The target is quinol monooxygenase from Nitrobacteraceae, with the sequence: MIYVVATLSVKPEARAELMEAAKACIAETRKEAGNIAYDLHESVTDPTRMVFVEQWENAEALVPHRTQEHMKTFGRVAVKCFSAPPKIEIITPADVVVR

The starting binder is a nanobody, numbered sequentially along its chain: EVQLVESGGGLVQPGRSLTLSCAASGFTIDDEFMTWYRQAPGKQRELVAFIYFDQGKYADSVKGRFTISRDNAKNSIYLQMNSLRPEDTALYYCAATIISVLRPGRNGVYWGQGTQVTVSS

Co-folded model of the target and the binder:
């Protein structure tokens, strides 16, 4: 099981467009084999910051995800909205305790 | 081993053009964000352009003059620089953020050594 955190740098005037495009990408990603969770979050303190928090069953599930048509469609909108390339972190947890 | 090698820099007169190349090895560029940065003497490194699949994005200072492109068959990106100005003088770097869950030791931001562009009379 792995987590992915993708931190986006988004121009303030482009936030609404990015969020609208993200809805379709989120819906399609959640149908992919091996996706456990996938959602876009806004920073409450930085209007330029948005973060995808994702959970996947294994590394192999991420390989086909990166080239899915919904990812390409989202990417074409998102690049126009970004002020910089996203920072992407792939996390293999040592332990996960759920309360 | 991941490497990025820039080439194509040089001394040119204002108003002229140059094409920079960045050849990547040790990974495929096909689904990665690929970026050009530049750093002028005494200044902070700044973003020039980045490309993801077929979409390029540019800093305001170069928009309309510079074009980023990619050739997946040659595993390379390019920066076409037109209408060069003295303020474009800088060391230009290619950068990539590599994300591989199958080989996590390779993950990170990689930089080339840079290629110098000098725009002067």
């Amino acid at each position: 099981m792995i987590y992915v955190v993708a931190t986006l740098s988004v121009k303030p005037e482009a936030r609404a467009e990015l969020m609208e495009a993200a809805k379709a990408c989120i819906a399609e990603t959640r149908k992919e084999a091996g996706n456990i969770a996938y959602d876009l979050h806004e920073s409450v303190t930085d209007p330029t910051r948005m973060v995808f928090v994702e959970q996947w069953e294994n590394a192999e599930a991420l390989v086909p995800h990166r080239t899915q048509e919904h990812m390409k469609t989202f990417g074409r909108v998102a690049v126009k909205c970004f002020s910089a390339p996203p920072k992407i972190e792939i996390i293999t947890p040592a332990d996960v305790v759920v309360r | 081993e991941v490497q990025l090698v820039e080439s194509g820099g040089g001394l040119v007169q204002p108003g002229r053009s140059l094409t920079l190349s960045c050849a990547a090895s040790g990974f495929t560029i096909d689904d990665e964000f690929m970026t050009w940065y530049r750093q002028a003497p005494g200044k902070q490194r700044e973003l020039v352009a980045f490309i993801y699949f077929d979409q390029g994005k540019y800093a305001d200072s170069v928009k309309g003059r510079f074009t980023i492109s990619r050739d997946n068959a040659k595993n390379s990106i390019y920066l076409q620089m037109n209408s060069l100005r003295p303020e474009d003088t800088a060391l230009y770097y290619c950068a990539a953020t590599i994300i591989s869950v199958l080989r996590p030791g390779r993950n990170g931001v990689y930089w080339g050594q840079g290629t110098q562009v000098t725009v002067s009379s």

All structures and effects on binding described here come from computational prediction, and none has been measured in the laboratory.

The first candidate changes F to E at position 33, in the binder's CDR1, and is predicted to destabilize the complex relative to the starting design. F33 rests against target loop residues F82, P85 and P86, whereas the glutamate variant cannot be placed reliably. A carboxylate is probably a poor partner for this nonpolar patch. The starting design remains the running best.

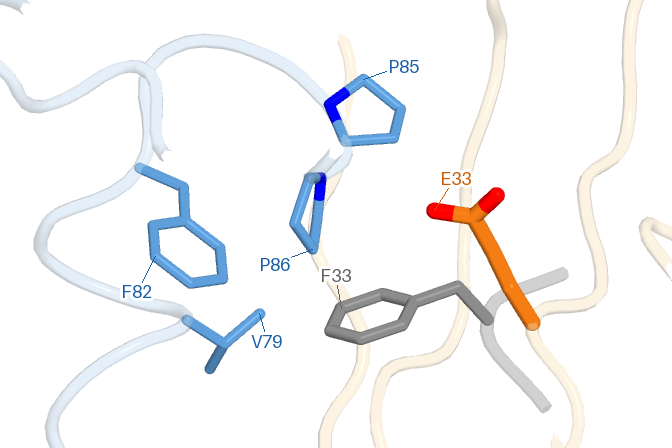
F to E at position 33, with the old side chain in gray, the new one in orange and target V79, F82, P85 and P86 in blue. Here and below, any dashes link polar atoms that lie close in one sampled model; the text follows the consensus of the predictions, so the two can differ.

Pairing F to S at position 33 with I to L at position 99, in CDR3, is predicted to destabilize the complex. Binder I99 normally lies against target strand residues I88 and I90 and hydrogen-bonds through its backbone to target R66. No dependable binding arrangement emerges, so loss of the aromatic ring is only a plausible cause. Neither substitution is kept.

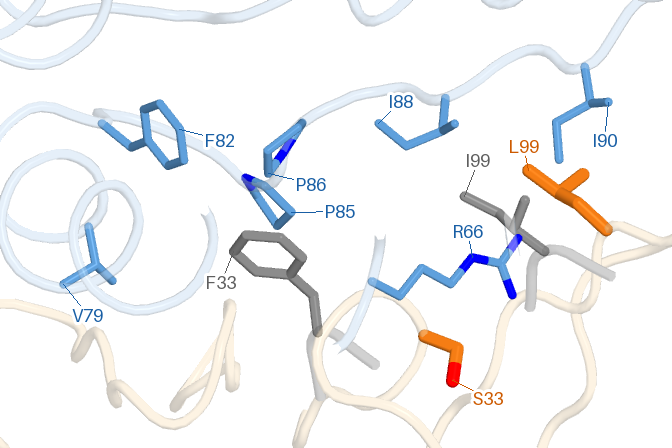
F to S at position 33 and I to L at position 99, with target R66, F82, P85, P86, I88 and I90.

The next candidate combines F to V at position 33 with I to L at position 99, and is predicted to destabilize the complex. L99 reproduces the isoleucine's contacts, but V33 reaches only target P86. Binder F50 and Y52 pick up target F82, while binder D31 loses its bonds to target R66. Valine seems too small to cover the loop, although the substitutions are not separated. Both are discarded.

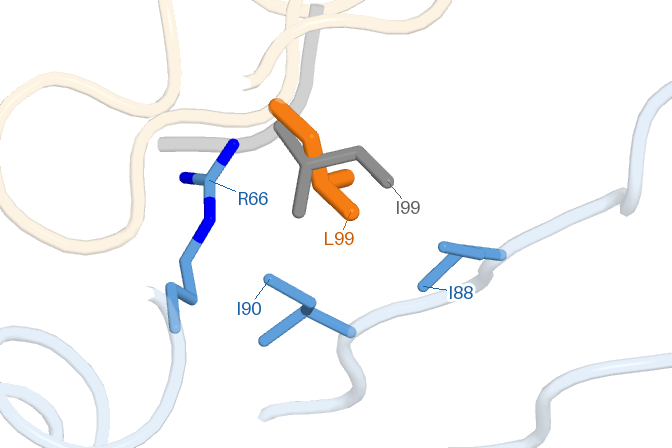
I to L at position 99, with target R66, I88 and I90.

In CDR2, Y to M at position 52 together with F to S at position 53 is predicted to destabilize the complex. The original rings lie along a helical part of the target, Y52 against its G75 and V79, and F53 against its K72. The variant's placement is too uncertain to show which ring is missed, and the starting design stays the running best.

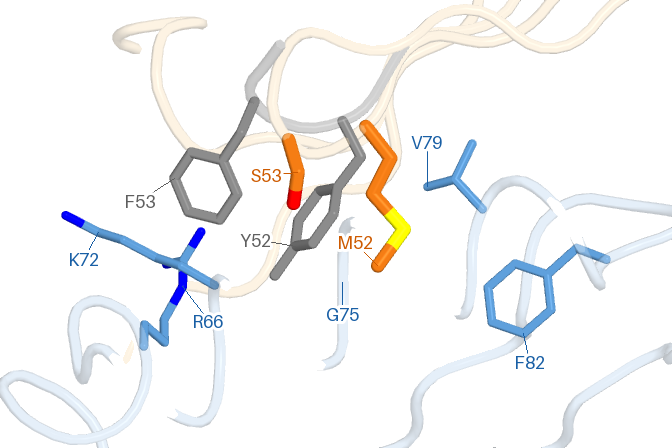
Y to M at position 52 and F to S at position 53, with target K72, G75 and V79.

Changing G to N at position 108, in CDR3, is predicted to stabilize the complex greatly. The glycine has no persistent contact, and the asparagine only grazes target I88. Elsewhere, binder L47 gains target A84 and binder F50 gains target F82 and S83, while some contacts with target R66 and R76 disappear. The benefit may be indirect, with the binder settling toward the target loop. This candidate becomes the running best.

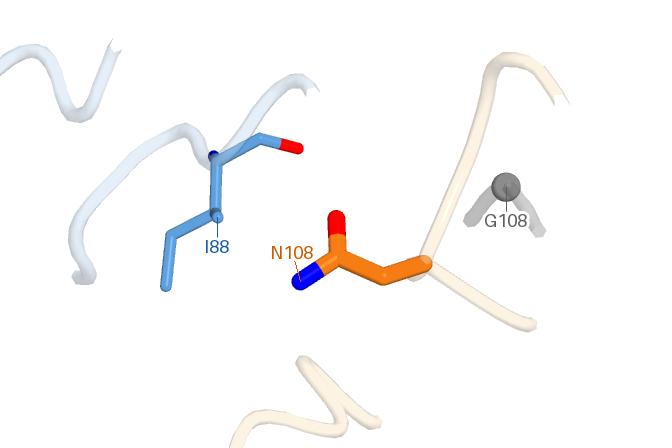
G to N at position 108, with target I88.

A candidate carrying F to H at position 50 and Q to E at position 55, both in CDR2, is predicted to destabilize the complex severely. F50 spans the target loop from F82 to P85, whereas H50 meets only V79 and A84. E55 keeps the glutamine's contact with target V79 and adds R76. A smaller, more polar ring may cover the loop poorly, though either substitution could contribute. Both are dropped.

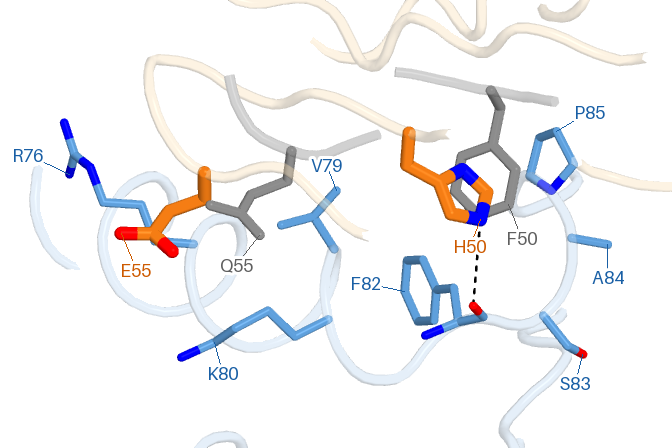
F to H at position 50 and Q to E at position 55, with target R76, V79 and F82 to P85.

Substituting K to Y at position 57, in CDR2, is predicted to destabilize the complex strongly. The lysine sits near the similarly charged target K11 but donates a hydrogen bond to the backbone of target K80. Tyrosine instead leans on target F82 and S83, and binder L47 and F50 lose contact with target A84 and S83, respectively. These losses apparently outweigh any relief of charge repulsion, and the lysine stays.

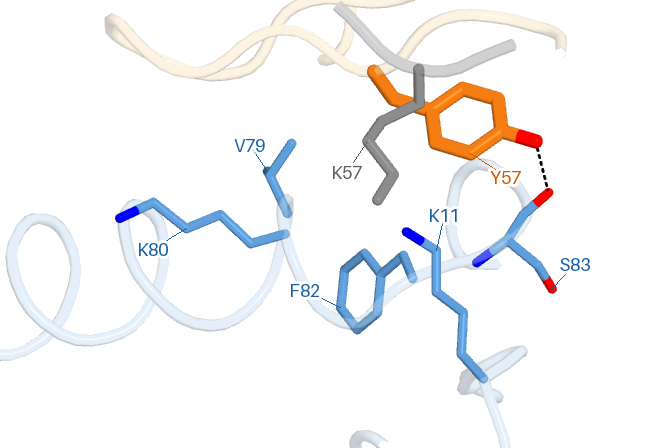
K to Y at position 57, with target K11, K80, F82 and S83.

In CDR1, D to G at position 31 is predicted to stabilize the complex. In the running best the aspartate only brushes target R66, and glycine is similarly peripheral to R66 and T67. However, binder T28 and the backbone of D30 now hydrogen-bond to R66, and binder F53 trades target R76 for M71. Glycine's flexibility may let CDR1 fit better, offsetting reduced loop contact by binder F50. G31 joins N108 in the running best.

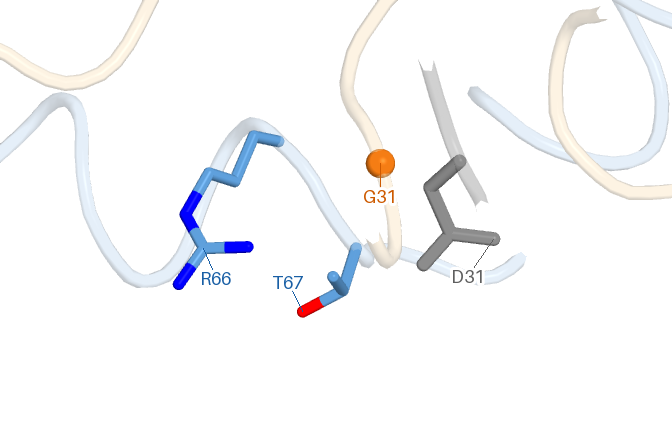
D to G at position 31, with target R66 and T67.

With V to L at position 101, in CDR3, the predicted stability of the complex is essentially unchanged. Valine makes marginal contact with target I90 and leucine has no lasting partner, although neighboring binder L102 gains target I88. This position seems to contribute little, and valine is retained.

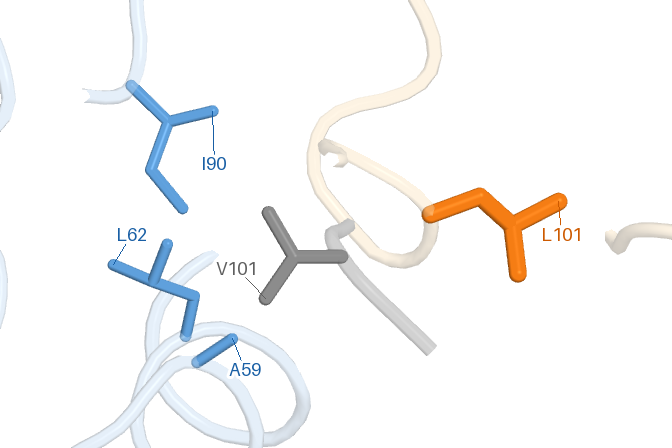
V to L at position 101, with target A59, L62 and I90.

The substitution F to L at position 50 is predicted to destabilize the complex markedly. Phenylalanine covers target A84 and P85, while leucine keeps only P85. Nearby, binder F33, L47 and K57 lose contacts with target P85, A84 and K80, respectively. A new salt bridge from binder D54 to target R76 does not compensate, suggesting that the ring supports the surrounding interface. F50 is kept.

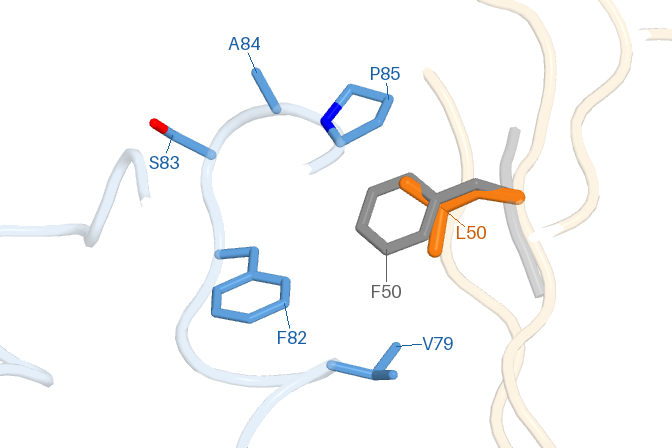
F to L at position 50, with target V79 and F82 to P85.

Together, F to W at position 33 and K to W at position 57 are predicted to stabilize the complex. W33 keeps target F82, P85 and P86 and extends to V79. W57 lies against target S83 and, like the lysine, hydrogen-bonds to the backbone of target F82, but it gives up the K80 bond and brings no positive charge near target K11. Broader nonpolar coverage and an uncharged donor could each help, so neither gets sole credit. Both enter the running best.

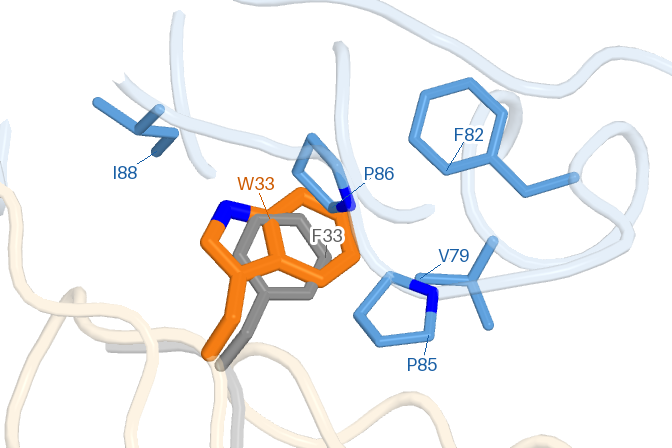
F to W at position 33, with target V79, F82, P85, P86 and I88.

Combining G to D at position 31 with E to K at position 32 is predicted to destabilize the complex greatly. Binder E32 forms a salt bridge with target R66, whereas K32 finds no stable partner. D31 makes its own bridge to R66, but binder T28 and D30 lose their hydrogen bonds to it. Charge reversal beside an arginine and an altered CDR1 fit are both plausible costs. The running best is unchanged.

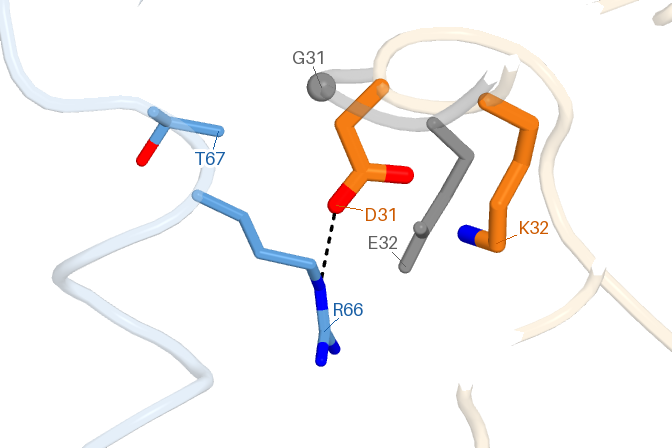
G to D at position 31 and E to K at position 32, with target R66 and T67.

The candidate with F to D at position 53 is predicted neither to stabilize nor to destabilize the complex appreciably. The ring's contacts with target T67, M71 and K72 give way to a salt bridge with target R76, and binder D30 pairs with target K72. Electrostatic gains appear to balance the lost packing on this positively charged surface. The running best keeps F53.

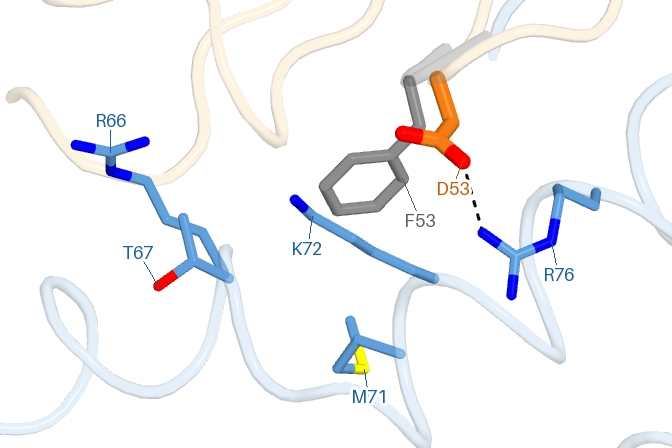
F to D at position 53, with target T67, M71, K72 and R76.

Changing F to M at position 50 is predicted to destabilize the complex sharply. Methionine touches target A84 and P85 just as phenylalanine does, so the local contacts do not explain the result. Farther away, binder T28 loses a hydrogen bond to target R66 and binder V101 leaves target I90. A flexible chain may not replace the support of a rigid, flat ring, and the substitution is discarded.

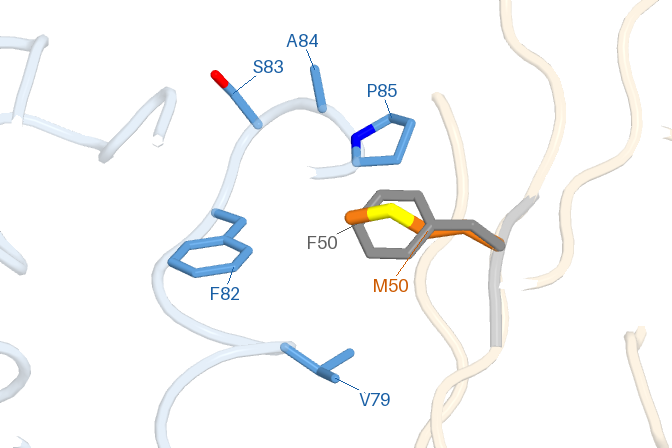
F to M at position 50, with target V79 and F82 to P85.

In CDR2, W to L at position 57 is predicted to destabilize the complex. Leucine contacts target V79 instead of S83, and its side chain cannot donate the hydrogen bond that tryptophan gives to the backbone of target F82. Tyrosine also made no such bond, which suggests that a suitably positioned donor matters here. W57 stays.

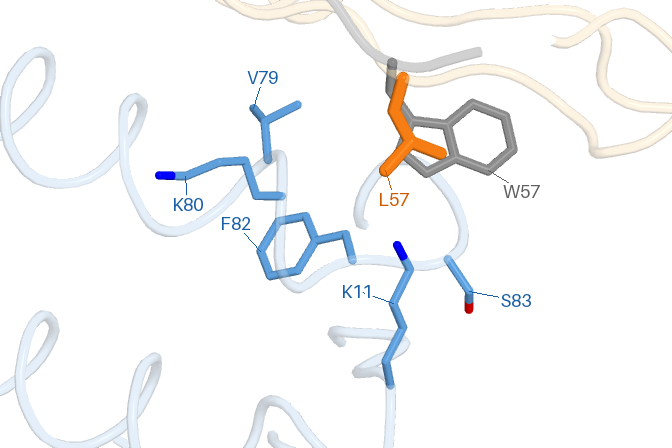
W to L at position 57, with target V79, F82 and S83.

Introducing T to E at position 28, in CDR1, and S to D at position 100, in CDR3, leaves the complex about as stable in prediction. E28 only skims target R66, to which threonine was hydrogen-bonded, and D100 loses the serine's faint contact with it. Binder I99 gains target I90. Neither new acid forms a salt bridge, and the threonine's bonds appear dispensable or compensated. The pair is not carried forward.

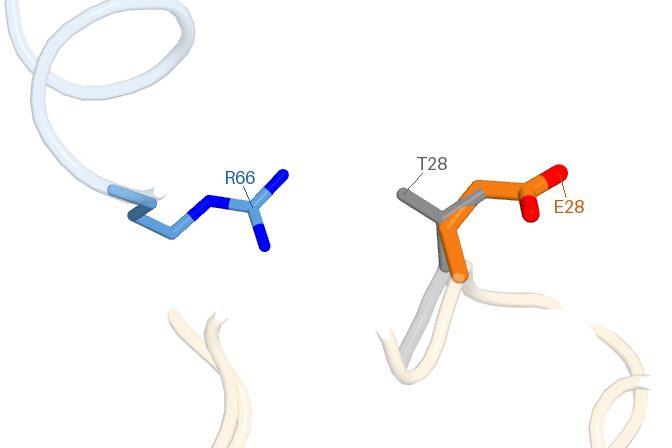
T to E at position 28, with target R66.

On its own, G to D at position 31 is predicted to destabilize the complex. Aspartate engages target R66 and T67 more closely than glycine and forms a salt bridge with R66. Yet binder T28 and D30 lose hydrogen bonds to R66, and D30 leaves target T67, so the fit of CDR1 seems to matter more than the added ion pair. The penalty is smaller than when K32 accompanied this substitution, implying that E32 also contributes. Glycine is retained.

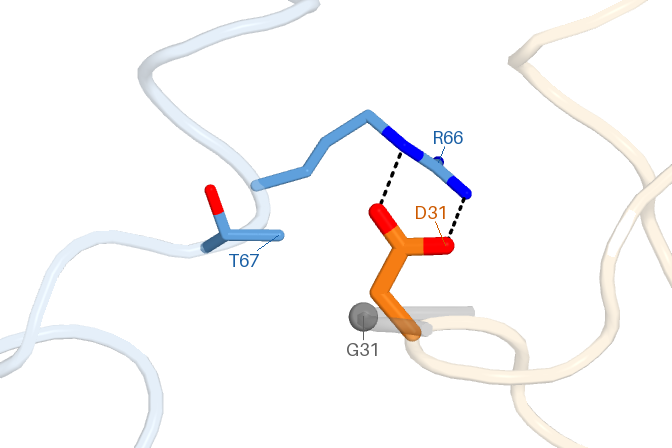
G to D at position 31, with target R66 and T67.

The best design overall carries D to G at position 31, F to W at position 33, K to W at position 57 and G to N at position 108. Together these are predicted to stabilize the complex greatly relative to the start, and the interface is modelled with confidence.

Its sequence is: EVQLVESGGGLVQPGRSLTLSCAASGFTIDGEWMTWYRQAPGKQRELVAFIYFDQGWYADSVKGRFTISRDNAKNSIYLQMNSLRPEDTALYYCAATIISVLRPGRNNVYWGQGTQVTVSS

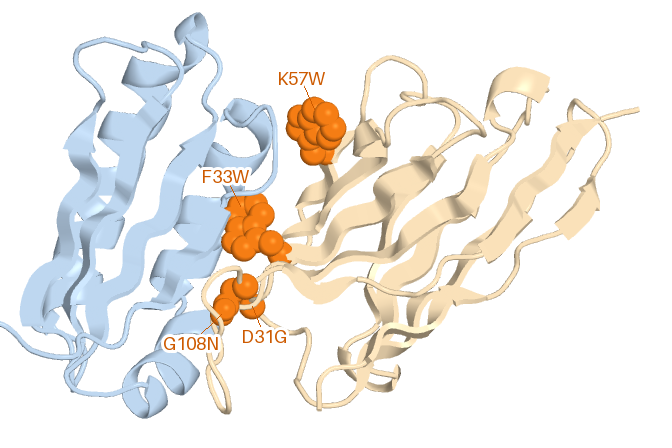
The final complex, with the target in pale blue, the binder in pale orange and the side chains that differ from the start as orange spheres.

The predictions favor a binder that covers the target's F82 to P86 loop and nearby V79 with aromatic side chains. Binder position 50 is especially demanding: phenylalanine is strongly preferred to leucine or methionine, and the candidate containing histidine also fares far worse. Position 33 suits a large ring, as candidates with small or acidic residues there all lose predicted stability. Position 57 appears to need a donor that reaches the target backbone, which tryptophan supplies and tyrosine and leucine do not. Tryptophans at 33 and 57 are favored as a pair.

Around target R66, the predictions favor glycine at binder position 31 and glutamate at 32, and disfavor aspartate at 31, especially with lysine at 32. Binder Y52 covers target G75 and V79 and binder I99 meets target I88, although neither is tested alone. Asparagine at position 108 is strongly favored over glycine despite little direct contact, while positions 28, 53, 100 and 101 tolerate the substitutions tried in the neutral candidates. A new salt bridge is not by itself a predicted gain, and is best avoided when it comes at the expense of the aromatic cover on the target loop or the fit of CDR1 around R66.